The target is the DNA recombination and repair protein Rad51-like C-terminal domain-containing protein from Thermoprotei.

Target sequence: MLSIPDFLARYAADGYCYSTGLEELDELIGCISGGSVIEFYGDLDVLVSLSYRLVAKWSCYGNVALLVAQSSPLLYDFYEIKKRALLENCQGSVTVSRSFRIEDTTQLLSEANTGMSRSYVLFDPFVHAVELPPKERWRLSPVVRHIRRLSGHGARVAIFNRYSVFSRSQPEGGSLYRHSVHVSVMLEKVGKRGVKALLVKHPSRGSTSVFLSIDEIEGRAEWVGQALLSEWL

Starting minibinder: SNDPDEPLIPILRYDIGADLGYLINRLRSGRYRGYVLNLNVDEPVRVLFEVTEPSFDAAEAVVLAKIAELEQ

Nothing here is measured: all structures and binding effects are a model's predictions.

## Variant 1

Binder Leu8 grazes target Phe100 and Asp104, and binder Ala18 hydrogen-bonds through its backbone to target Lys82. Should we expect L8Y/A18S to boost binding?

Yes, a boost is predicted, and this becomes the current lead. Tyr8 brushes target Asp104, Ser18 keeps the backbone bond, and binder Arg26 gains a salt bridge to target Glu111. That bridge may help, but neither swap can be credited alone.

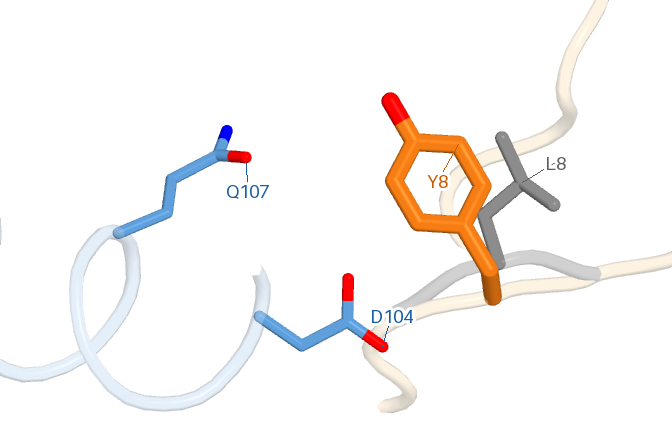
L8Y beside target Asp104 and Gln107, with the old side chain gray, the new one orange and target residues blue. In every panel, a dashed line is a polar contact in that particular model; the text follows the consensus of the predictions, so the two can differ.

## Variant 2

Binder Tyr14 rests against target Lys82 and Val94, while binder Val41 nestles among target Tyr79, Lys82, Lys83, Leu86 and Trp223. Does Y14K/V41I hold the target more firmly than the current lead does?

No, far less firmly, the model predicts. It finds no reliable binding arrangement. Lysine may be repelled by target Lys82, or isoleucine may crowd valine's niche.

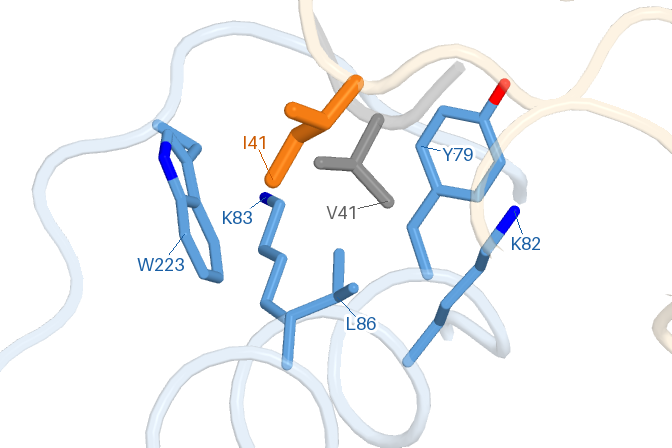
V41I, overlaid on the earlier design's pose, among target Tyr79, Lys82, Leu86 and Trp223.

## Variant 3

On the same binder strand as Tyr14, Pro10 touches target Arg98, Phe100 and Leu233. Is P10A/Y14E tolerated without loss of affinity?

No, much predicted affinity is lost. The binder cannot be placed with confidence, so there are no contacts to consult. Putting a charge where a ring covered target Val94 is a plausible cause.

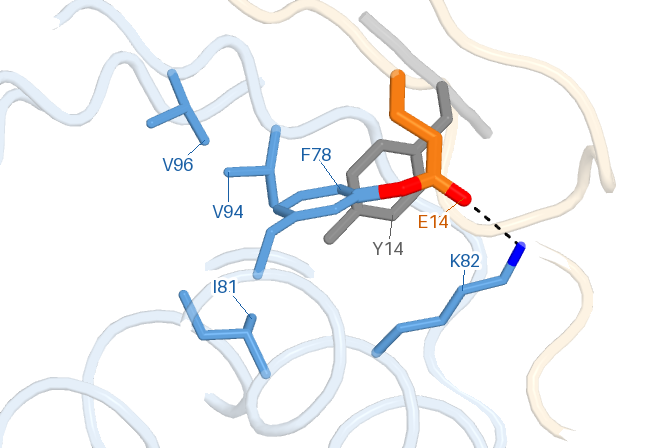
Y14E beside target Phe78, Lys82 and Val94.

## Variant 4

Binder Arg26 pairs with target Glu111, and binder Val41 seats its loop against a target helix. Good or bad for binding: R26K/V41S?

Very bad, by prediction. Neither new residue keeps a steady contact, and neighbors in the loop release target Tyr79 and Trp223. Serine is probably too small and polar to anchor the loop, though the lost salt bridge may also count.

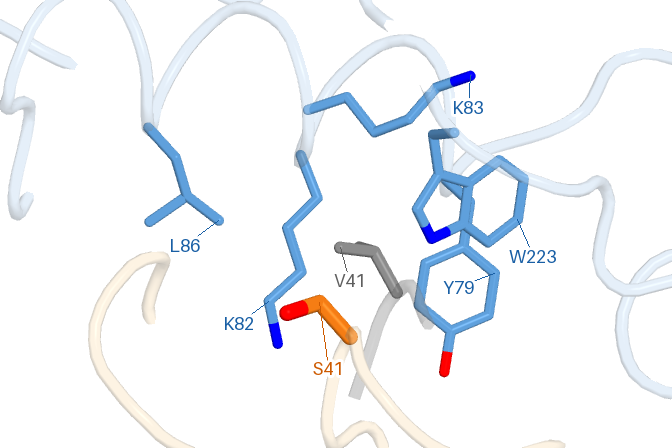
V41S among target Tyr79, Lys82, Leu86 and Trp223.

## Variant 5

Binder Ile11 only skims target Thr95, Val96, Ser97 and Leu108, whereas binder Tyr14 presses on target Lys82 and Val94. Is I11L/Y14W likely to boost binding?

No, expect a steep decline. No convincing complex emerges. Tryptophan may be too bulky for the space between the target's helix and strand, although leucine could also unsettle the binder's strand.

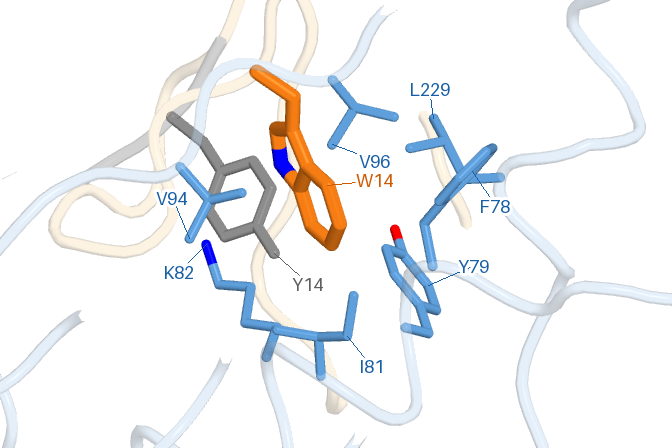
Y14W beside target Phe78, Ile81, Lys82 and Val94.

## Variant 6

Binder Asp15 lightly touches target Lys82, Gly92 and Ser93, and binder Glu43 makes a backbone hydrogen bond to target Tyr79. Would D15N/E43R leave the target bound more firmly?

No, the predicted hold is much weaker. Asn15 keeps the light contacts, but Arg43 loses the hydrogen bond, and binder Arg26 loses its bridge. Both swaps make the binder more positive, which may be unwelcome near target Lys82 and Lys83.

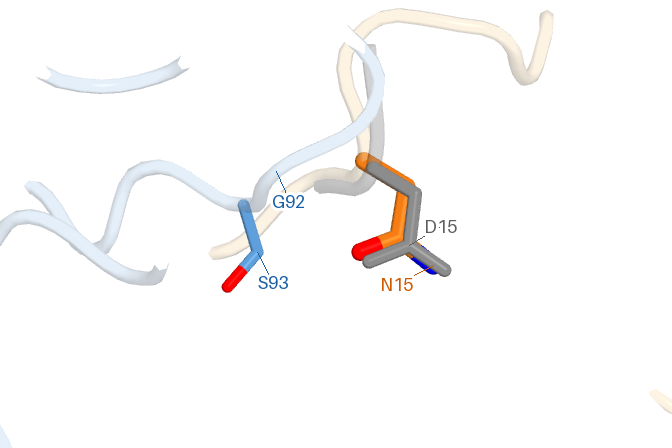
D15N beside target Gly92 and Ser93.

## Variant 7

In the binder's loop, Asp42 leans on target Trp223 and Pro44 grazes target Tyr79. Can the binder take D42F/P44W without losing affinity?

No, computed affinity falls sharply. Phe42 still meets target Trp223, and Trp44 reaches target Gln226 and Ala227, so the contacts do not explain the loss. Aspartate and proline often stabilize turns and may do so here.

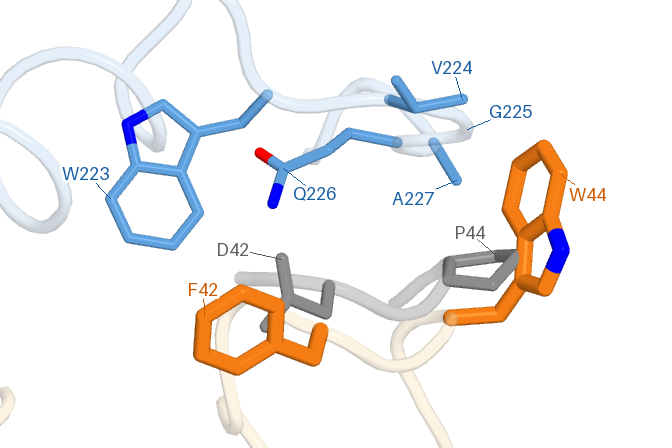
D42F/P44W beside target Trp223, Gln226 and Ala227.

## Variant 8

Binder Tyr14 lies against target Lys82 and Val94, while binder Arg28, in a loop, has no lasting target contact. Is Y14D/R28E good or bad for binding?

Bad, by a wide predicted margin. The binder's placement again becomes uncertain. Every charged replacement for Tyr14 so far shares this fate, suggesting that the site needs a nonpolar surface.

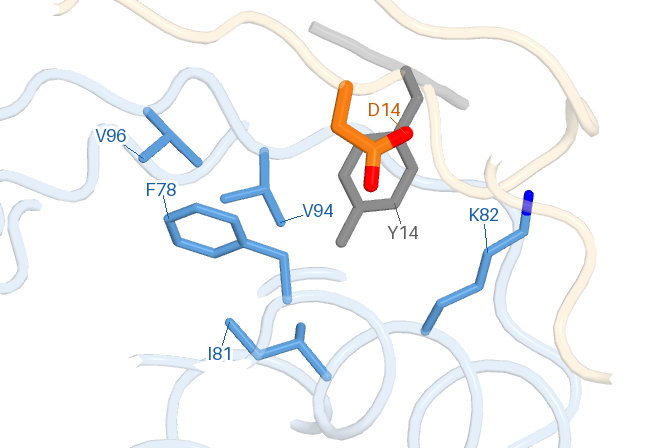
Y14D beside target Phe78, Lys82 and Val94.

## Variant 9

The backbone of binder Asn40 hydrogen-bonds to target Tyr79, beside the niche that binder Val41 fills. Should we expect a boost from N40S/V41R?

No, expect a large decline. Ser40 loses that bond, Arg41 keeps only target Trp223, and binder Leu39 loses its bond to target Lys82. A long cation probably fits poorly beside the target's lysines.

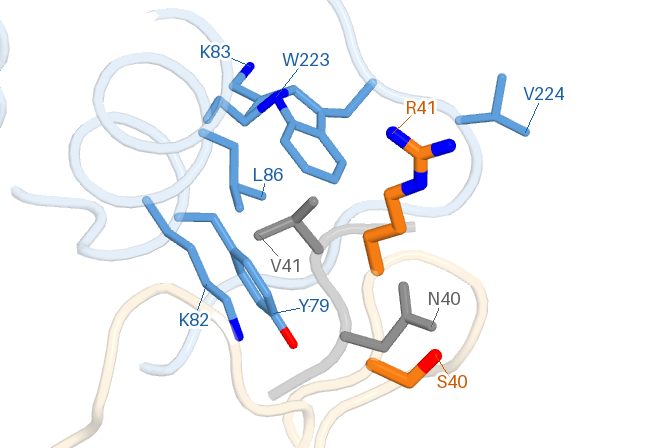
N40S/V41R near target Tyr79, Lys82, Lys83 and Trp223.

## Variant 10

Binder Ser18 and Glu43 make backbone hydrogen bonds to target Lys82 and Tyr79, respectively. Does S18A/E43I grip more firmly than the current lead?

No, the modelled grip is far looser. Ala18 keeps its bond, but Ile43 merely brushes target Tyr79 and Gln226, and binder Arg26 loses its bridge. The resemblance to variant 6 suggests that Glu43 helps position the loop.

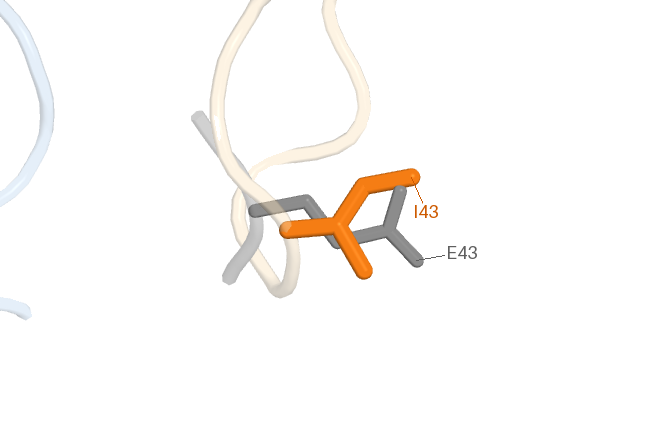
E43I, with no target residue near enough to draw.

## Variant 11

Binder Pro10 contacts target Arg98, Phe100 and Leu233, and binder Tyr14 contacts target Lys82 and Val94. Is P10E/Y14F tolerated without loss of affinity?

Yes, and predicted affinity even improves, so both swaps join the current lead. Glu10 adds a salt bridge to target Arg98, Phe14 adds contact with target Phe78, and both keep their backbone bonds. Charge pairing and a ring without a hydroxyl plausibly outweigh some packing lost elsewhere, though their shares are unknown.

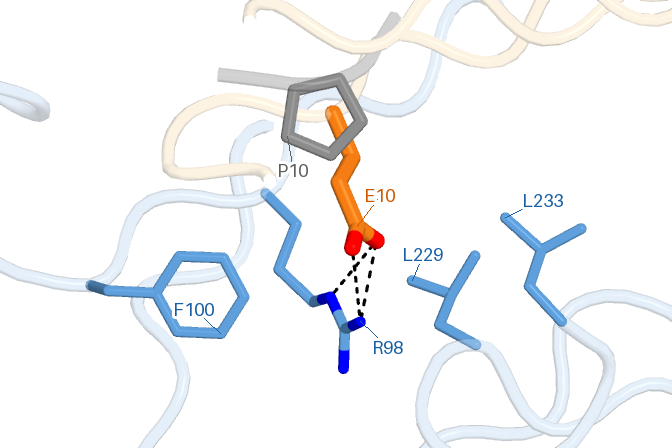
P10E beside target Arg98, Phe100 and Leu233.

## Variant 12

On the binder's second and third strands, Leu23 rests on target Trp232 and Leu233, while Leu37 has no steady target partner. Good or bad for binding: L23K/L37V?

Neither, the model predicts, and the current lead stays. Lys23 keeps target Trp232 but approaches the like charge of target Arg98. Val37 now touches that tryptophan too, perhaps compensating.

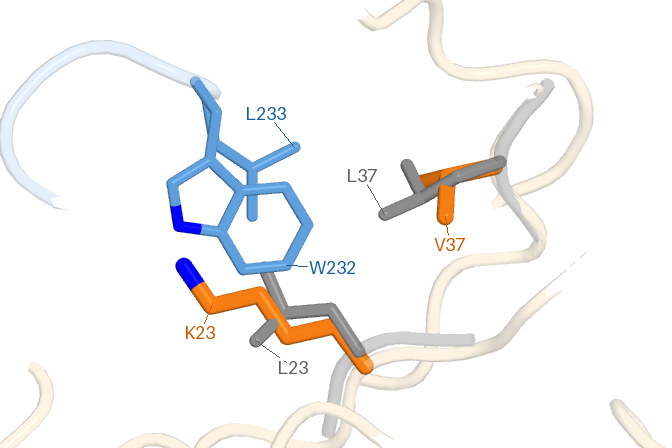
L23K/L37V beside target Trp232 and Leu233.

## Variant 13

Binder Leu23 covers target Trp232 and Leu233, and binder Asn40 bonds to target Tyr79. Should L23K/N40L boost binding?

No, a large drop is expected. Lys23 leaves the target, and although Leu40 keeps its backbone bond, binder Val41 slips off target Tyr79 and Lys82. Since L23K is tolerated alongside L37V, suspicion falls on N40L or on the absence of Val37.

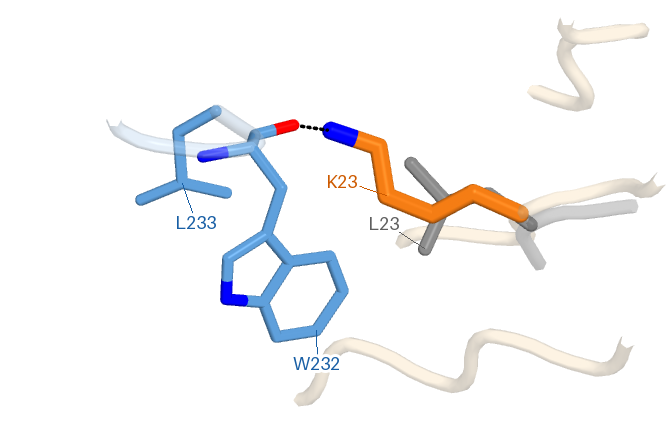
L23K beside target Trp232 and Leu233.

## Variant 14

Binder Tyr8 now rests on target Asp104, and binder Phe14 on target Phe78, Lys82 and Val94. Does restoring the starting residues with Y8L/F14Y hold the target more firmly?

No, less firmly, by prediction. Leu8 makes only glancing contacts, and binder Tyr14, Leu12 and Leu39 all lose their packing against target Phe78. The hydroxyl may disturb this nonpolar cluster, though losing Tyr8 could contribute.

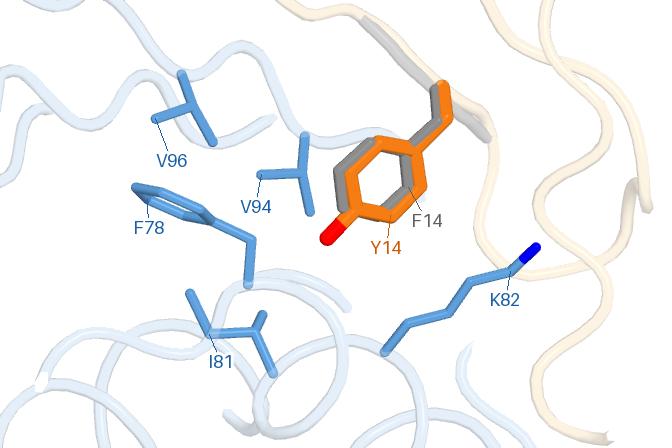
F14Y beside target Phe78, Lys82 and Val94.

## Variant 15

Binder Glu10 pairs with target Arg98, and binder Ile16 tucks among target Ser59, Ala85, Leu86 and Cys90. Does affinity survive E10D/I16L?

No, the predicted loss is large. Asp10 keeps the salt bridge, but Leu16 trades target Leu86 for Lys82 and Val94, and binder Val41 loses target Tyr79. Leucine's different branching may shift the fit, although the shorter acid cannot be excluded.

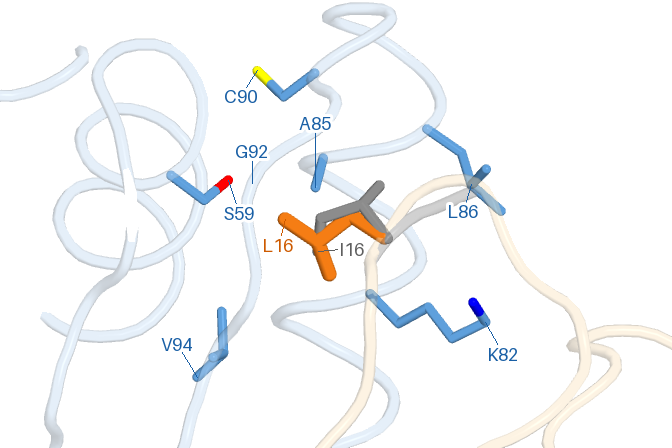
I16L among target Ser59, Ala85, Leu86 and Cys90.

## What the target wants

The best design is variant 11, which carries L8Y/P10E/Y14F/A18S and is predicted to bind far better than the start, with a confidently modelled interface.

Final sequence: SNDPDEPYIEILRFDIGSDLGYLINRLRSGRYRGYVLNLNVDEPVRVLFEVTEPSFDAAEAVVLAKIAELEQ

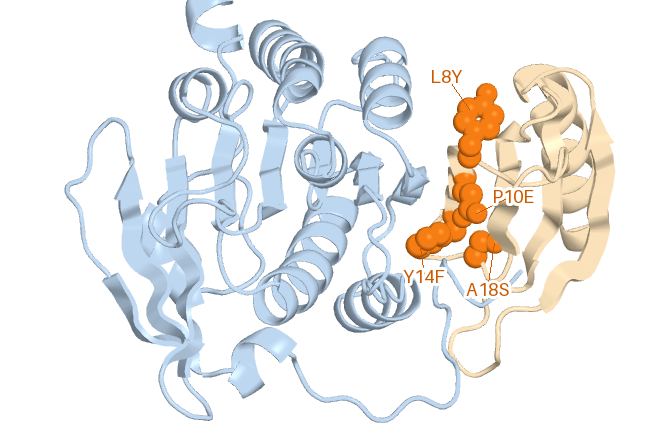
The final complex, with the target pale blue, the binder pale orange and side chains that differ from the start as orange spheres.

The predictions favor a binder whose residues 10, 12, 14 and 16 pair backbones with target Arg98, Val96, Val94 and Gly92. Because every swap comes with a partner, side-chain preferences are inferences: glutamate at 10 for target Arg98, leucine at 12 and phenylalanine at 14 for target Phe78, and isoleucine at 16 for the patch around target Leu86. They also favor a compact valine at binder position 41, with its loop left intact against target Tyr79 and Lys82.

On the binder, they disfavor charge or extra bulk at 14, leucine at 16, larger or polar residues at 41, and replacing Asn40, Asp42, Glu43 or Pro44.